# Editing a minibinder against a Phenylobacterium response regulatory domain

The target is a response regulatory domain-containing protein from an unclassified Phenylobacterium.

Target sequence: MTIHGARVLVAEDDYLCASDLSDELRRAGACVIGPVPTASDAIALLDSGIDLVVLDVQLRGEIAMPVAQAADRRLIPFVVVSGYEESLFPELLDLAEAWYVKPVAFVSVSARIDALLAQQAS

Starting binder sequence: PVEEKLEKLRRVMGEEDFQIMRYYAPGAYGITLEELVRDPEEAYRKSVRSGVSRKQAAQFVEKVLELLA

Here is the predicted structure of the unmutated complex.
Amino acid sequence: MTIHGARVLVAEDDYLCASDLSDELRRAGACVIGPVPTASDAIALLDSGIDLVVLDVQLRGEIAMPVAQAADRRLIPFVVVSGYEESLFPELLDLAEAWYVKPVAFVSVSARIDALLAQQAS
Amino acid sequence: PVEEKLEKLRRVMGEEDFQIMRYYAPGAYGITLEELVRDPEEAYRKSVRSGVSRKQAAQFVEKVLELLA
């Protein structure tokens, strides 16, 4: 599959970032689920047919590891878009398909998602 | 005045984006849009008291005020 028509969950507690990221994903053809600002909201949505998660490292001051683990258990890939470098979170990095440190051009994120989803076609 | 400001936000943003922002206000910032448009300075202080960074609280309040300008 490609990003077009893919159901992409956005978990990001900064409304401005969540809005801008969602706009880019929609422009690229994704069906954005959420965005949501908390780990509990993100986890609650994982059973809604999610193809990929875009995840911040922290959500309302909590590390998003529970979301990453819940996605991993469901075989749902995720990418990280965060203000933190990946070296600070080795366990989360091990589970992630890609890691982007803000500031990042969101077209780079949507392009990587498209490539990742194309690789999963079988 | 609160209802009029909320209706202006709805017109400026469109229904879907307005509802997302309205949803984010309590979940991410510890305030409602109603509280914010009624008294932006108090909404900012409430947001910070709930644990939101001063930068993030200020950016959200300023964005809403910009849309109302």

All structures here are models, and all effects on binding are computed from their interfaces rather than measured.

## Asp17 to Glu

Introduced into the starting binder, our first reference, Asp17 to Glu compromises predicted affinity. Asp17, on the binder's second helix, only grazes the target's Tyr15. The longer acid yields no reliable model of the complex, and so faint an original contact does not explain why.

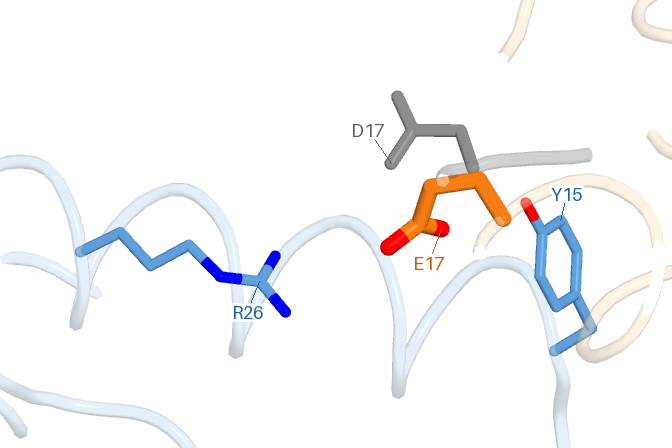
Asp17 to Glu near target Tyr15 and Arg26, with the old side chain gray, the new one orange and target residues blue. Here and below, any dashes link polar atoms that lie close in one sampled model; the discussion ignores those that don't recur across predictions.

## Tyr24 to His, Gly27 to Val and Ala28 to Val

With these second-helix edits, predicted association deteriorates sharply, and the binder's placement becomes uncertain. In the reference, Tyr24 hydrogen-bonds to the backbone of target Glu12 and Val36 while nestling among Asp13, Tyr15, Ala18 and Pro35 through Pro37. Gly27's backbone bonds to target Arg60, and Ala28 rests on target Pro37. Histidine may be too short to replace tyrosine, but the edits cannot be judged separately.

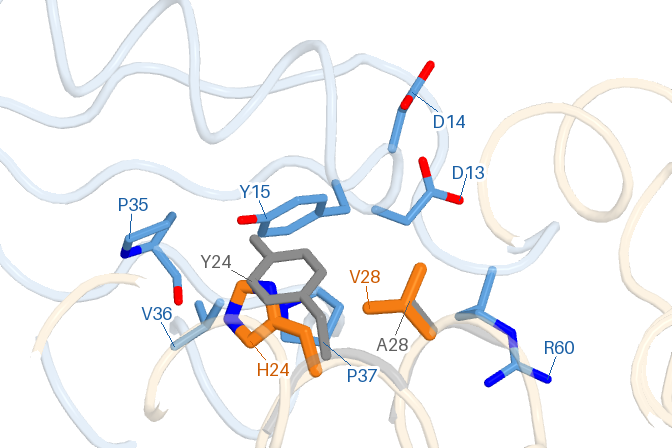
Tyr24 to His and Ala28 to Val, laid onto the earlier pose, near target Asp13, Tyr15, Pro37 and Arg60.

## Met21 to Leu, Tyr24 to Glu and Ala28 to Trp

The computed effect of this trio is strongly unfavorable, with no dependable binding geometry. Met21 originally lies against target Tyr15. Glu24 would bring negative charge toward the target's acidic Glu12–Asp14 loop, and Trp28 could crowd target Pro37. Any of the edits might contribute.

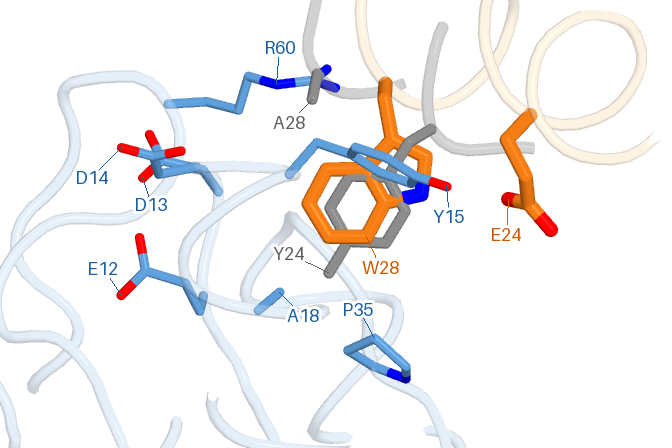
Ala28 to Trp and Tyr24 to Glu near target Glu12, Asp13, Tyr15 and Arg60.

## Tyr24 to Trp

Set against the reference, Tyr24 to Trp loses by a wide predicted margin and cannot be placed with confidence. Tryptophan is still aromatic, but it is bulkier and lacks the hydroxyl. The site probably needs both tyrosine's shape and its hydrogen bonds to the target backbone.

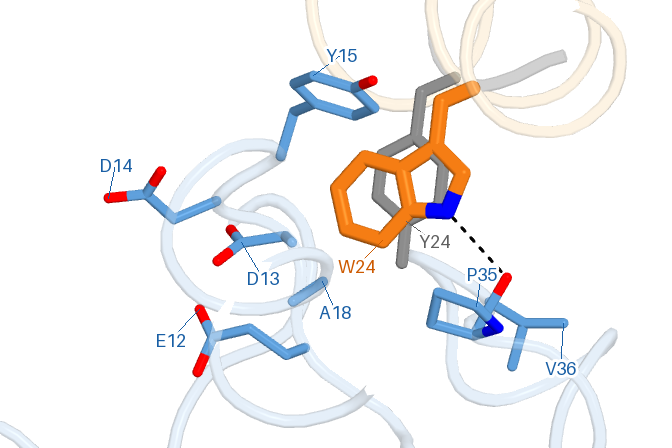
Tyr24 to Trp among target Glu12, Tyr15, Ala18, Pro35 and Val36.

## Tyr29 to Ile

Tyr29 to Ile greatly weakens predicted binding, leaving the complex unresolved. Tyr29, on the second helix, leans against target Tyr15 and hydrogen-bonds to its backbone. Isoleucine offers neither a ring nor a polar tip, which suggests that hydrophobicity alone is insufficient here.

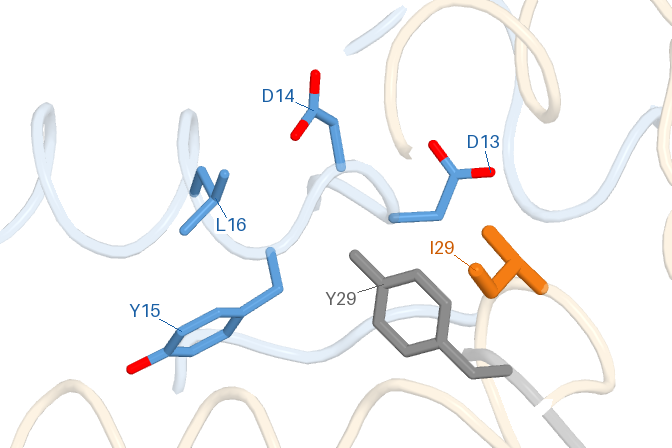
Tyr29 to Ile beside target Asp14, Tyr15 and Leu16.

## Ala28 to Gly

Introducing Ala28 to Gly lowers the expected affinity. Alanine sits against target Pro37, whereas glycine merely brushes target Asp13, Pro37 and Arg60. Removing the methyl group may cost both packing and helix stability.

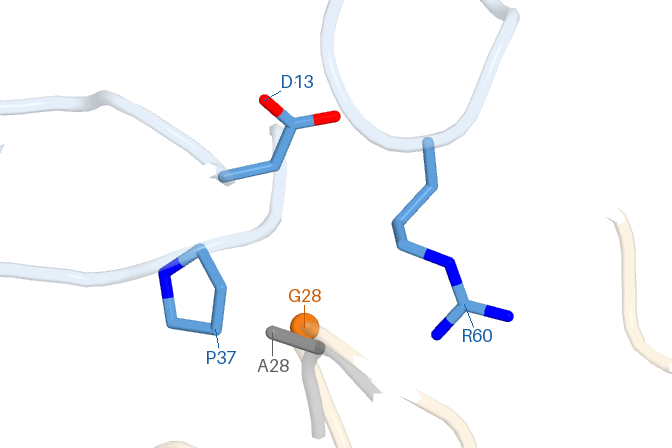
Ala28 to Gly near target Asp13, Pro37 and Arg60.

## Gln59 to Glu

With Gln59 to Glu, predicted association improves greatly, and this design becomes the reference. On the fifth helix, Gln59 only skims target Asp14 and Leu16. Glu59 settles against Leu16, but also brings like charge near Asp14, while binder Ala28 loses its firm contact with target Pro37. These mixed changes do not explain so large a gain.

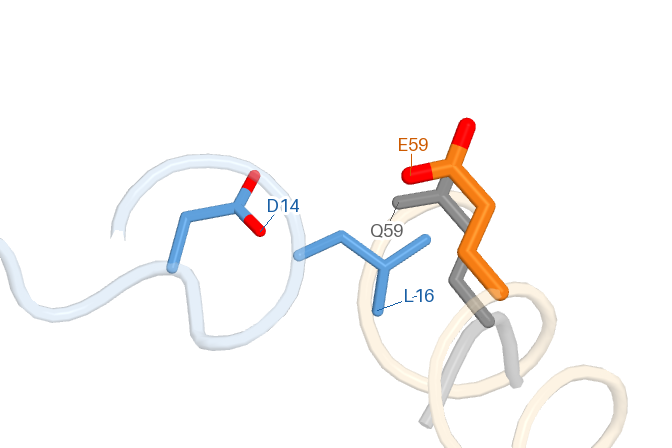
Gln59 to Glu beside target Asp14 and Leu16.

## Ala28 to Gly, with Glu59 in place

On the new reference, the computed effect of Ala28 to Gly is strongly unfavorable. Both residues make only glancing contact with target Asp13, Pro37 and Arg60. Binder Tyr24 even gains packing against target Glu12, and the backbone of binder Ser50 bonds to target Arg60. The contacts do not explain the loss, though a more flexible helix would fit both glycine results.

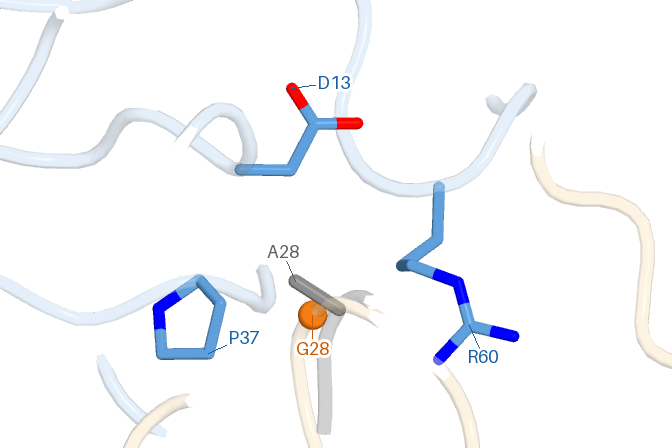
Ala28 to Gly with target Asp13, Pro37 and Arg60.

## Tyr24 to Trp, Ala58 to Glu and Glu59 to Tyr

Compared with this design, the reference holds a large predicted advantage, and the variant finds no trustworthy fit. Ala58 has no lasting target contact, while Glu59 touches target Leu16. Trp24 was already costly alone, so we learn little about the two fifth-helix edits.

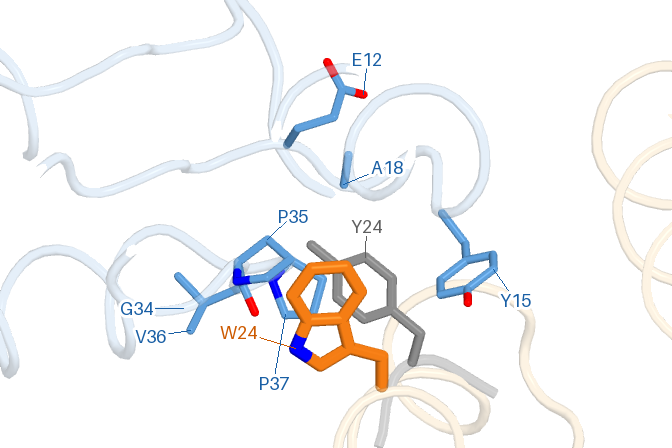
Tyr24 to Trp, laid onto the earlier pose, among target Glu12, Tyr15, Pro35 and Val36.

## Asp17 to Glu, with Glu59 in place

Asp17 to Glu now leaves predicted binding about unchanged and is not kept. Asp17 lightly touches target Tyr15 and Arg26. Glu17 hydrogen-bonds to target Tyr15 and Ser19 but approaches the target's Asp23, so attraction and repulsion may cancel. The contrast with the first design suggests that an edit's effect depends on the surrounding sequence.

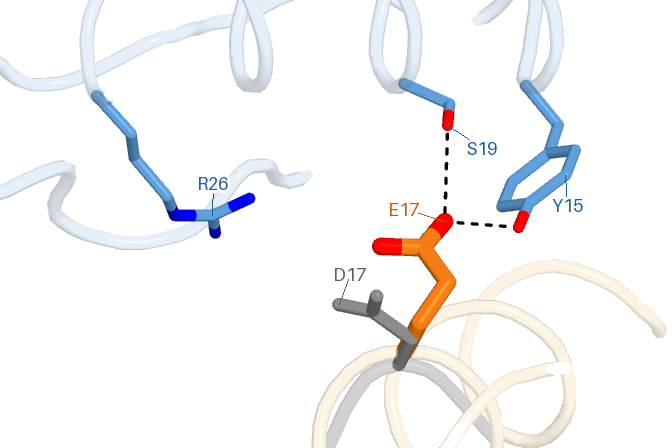
Asp17 to Glu near target Tyr15, Ser19 and Arg26.

## Gly27 to Val

Introduced alone, Gly27 to Val improves predicted affinity and joins Glu59 in the reference. The backbone hydrogen bond to target Arg60 survives, and the new side chain meets target Pro37. A compact hydrophobic group plausibly suits proline's nonpolar ring. This edit was also in the second design, which shows how a combination can mask a useful change.

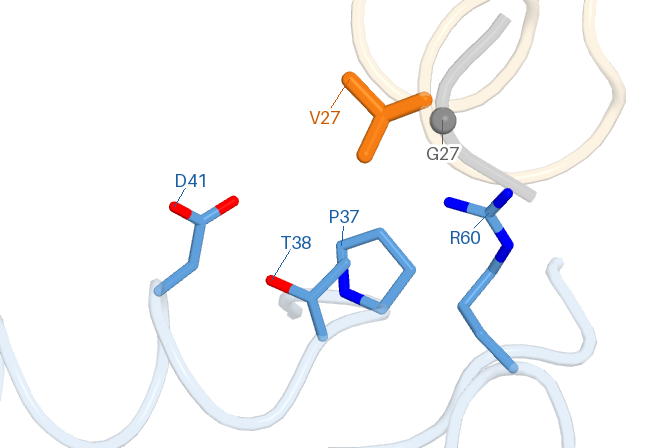
Gly27 to Val near target Pro37, Thr38, Asp41 and Arg60.

## Val2 to Thr, Ser47 to Ala and Gln56 to Arg

With these edits, modelled association improves, and all three enter the reference. Positions 2 and 47, on the first and fourth helices, make no steady target contact before or after. On the fifth helix, Gln56 scarcely reaches target Asp13 and Asp14. Arg56 forms salt bridges with both and lies against Asp14, although it also nears target Lys102. Charge pairing is a plausible cause, but this design does not isolate it.

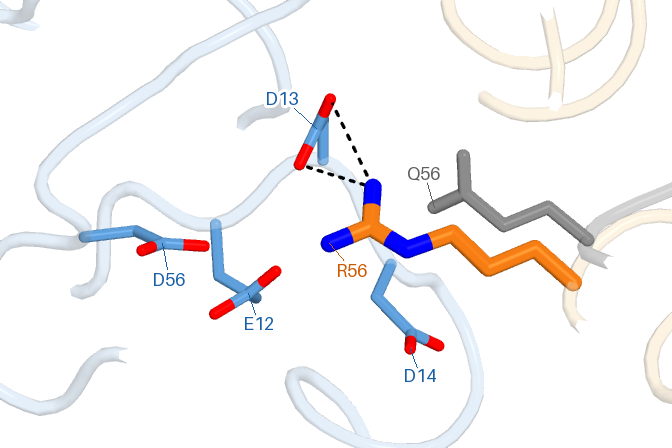
Gln56 to Arg beside target Glu12, Asp13, Asp14 and Asp56.

## Asp17 to Glu, Tyr24 to Trp and Val52 to Glu

The predicted effect of this set is strongly unfavorable. Glu17 forms a salt bridge with target Arg26 but sits near target Asp23. In a binder loop, Glu52 pairs with target Arg60, where valine made no steady contact. Binder Ala28 also regains target Pro37.

Trp24 keeps broad packing, but trades the backbone bonds to target Glu12 and Val36 for a bond to the backbone of Pro35. Given its earlier result alone, it is the likeliest liability, and the new salt bridges do not rescue the design.

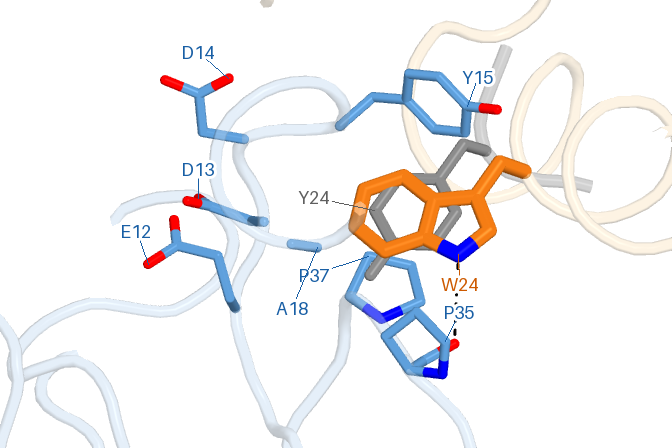
Tyr24 to Trp among target Glu12, Asp13, Tyr15, Pro35 and Pro37.

## Ile20 to Ala, Tyr23 to Phe and Phe60 to Asn

Against this design, the reference wins decisively in predicted binding, and the variant has no convincing placement. In the reference, Ile20 covers target Pro35, Tyr23 touches target Pro37 and hydrogen-bonds to target Asp41, and Phe60 meets target Tyr15. The edits remove hydrophobic bulk and a hydroxyl together, so their individual costs are unknown.

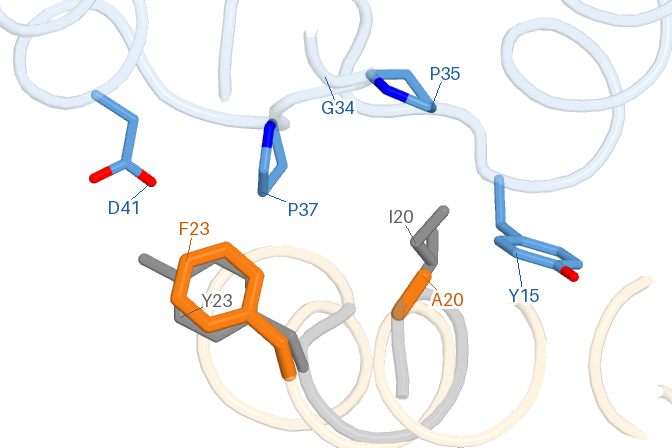
Tyr23 to Phe and Ile20 to Ala, laid onto the earlier pose, near target Pro35, Pro37 and Asp41.

## Met13 to Gln, Tyr23 to Ile and Phe60 to Ser

These edits greatly weaken predicted binding, and the docking is unreliable. Met13, on the first helix, only grazes target Tyr15. Isoleucine cannot reproduce Tyr23's bond to target Asp41, and serine lacks Phe60's ring. Those losses seem likelier causes, though neither is tested alone.

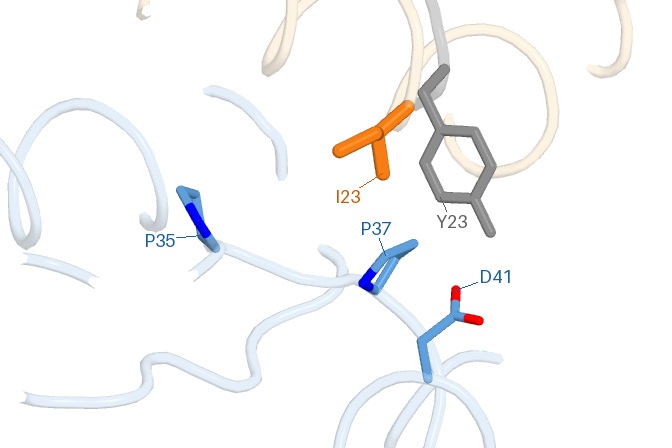
Tyr23 to Ile near target Pro35, Pro37 and Asp41.

## Tyr24 to Trp, Ala28 to Phe and Glu59 to Tyr

Introduced together, these edits severely compromise expected affinity and leave the orientation in doubt. In the reference, Ala28 now rests against target Asp13, and Glu59 lies near target Asp14. The larger rings may crowd the interface, but Trp24 could account for the result by itself.

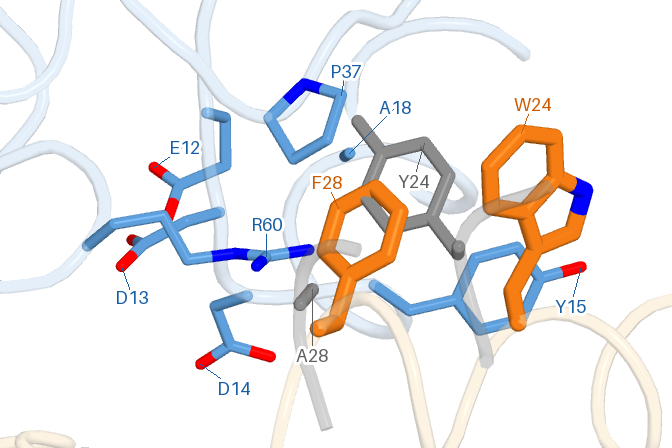
Tyr24 to Trp and Ala28 to Phe near target Asp13, Tyr15, Pro37 and Arg60.

## Val27 to Tyr

With Val27 to Tyr, modelled association deteriorates. The backbone still bonds to target Arg60, but the packing against target Pro37 disappears. As with glycine, that contact is missing, so fit seems to matter more than added bulk.

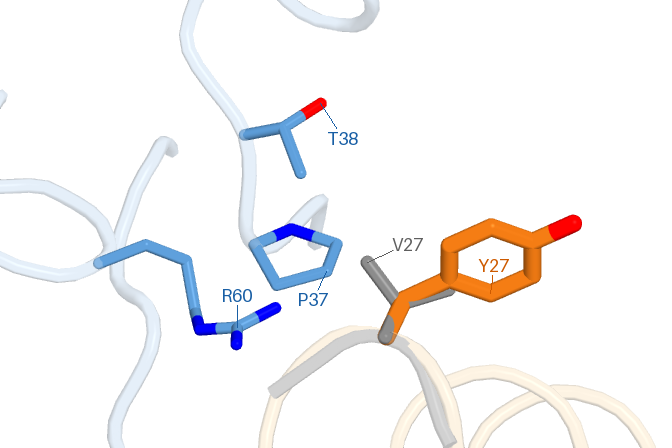
Val27 to Tyr near target Pro37, Thr38 and Arg60.

## Arg56 to Tyr

The computed effect of Arg56 to Tyr is unfavorable. Tyrosine still lies against target Asp14 but loses the salt bridges to target Asp13 and Asp14. This supports the inference that positive charge here is worth more than the cost of approaching target Lys102.

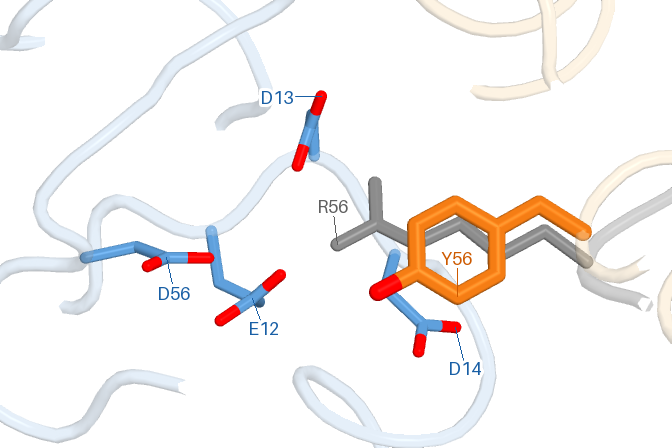
Arg56 to Tyr beside target Glu12, Asp13, Asp14 and Asp56.

## The final design

The best design carries Val2 to Thr, Gly27 to Val, Ser47 to Ala, Gln56 to Arg and Gln59 to Glu. Its interface is modelled with confidence, and it is predicted to bind far better than the starting binder.

Final binder sequence: PTEEKLEKLRRVMGEEDFQIMRYYAPVAYGITLEELVRDPEEAYRKAVRSGVSRKRAAEFVEKVLELLA

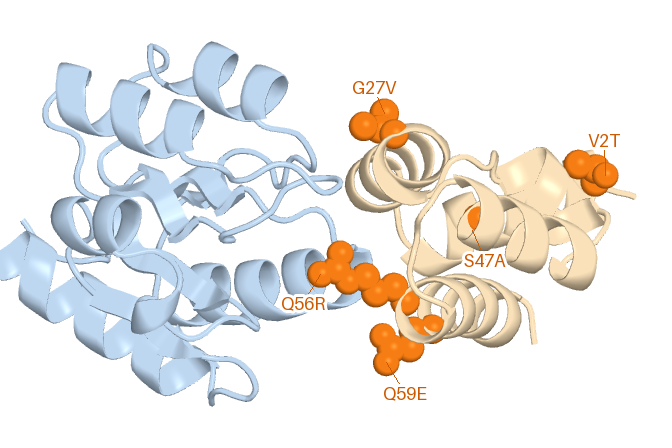
The final complex, with the target pale blue, the binder pale orange and side chains that differ from the start as orange spheres.

## What this target wants

The predictions favor a second helix anchored by Tyr24, which combines broad packing with hydrogen bonds to the target backbone. They also favor Tyr29 against target Tyr15, a compact hydrophobic valine at 27 against target Pro37, and alanine at 28. On the fifth helix, they prefer arginine at 56, facing target Asp13 and Asp14, and glutamate over glutamine at 59, for reasons the contacts leave unclear.

The modelled interface also uses binder Ile20 on target Pro35, Tyr23 on target Pro37 and Asp41, Met21 and Phe60 on target Tyr15, and Lys63 on target Leu16. None was edited alone, so keeping them is a cautious default.

The predictions argue against replacing Tyr24, even with tryptophan, and against isoleucine at 29, glycine at 28 and tyrosine at 27 or 56.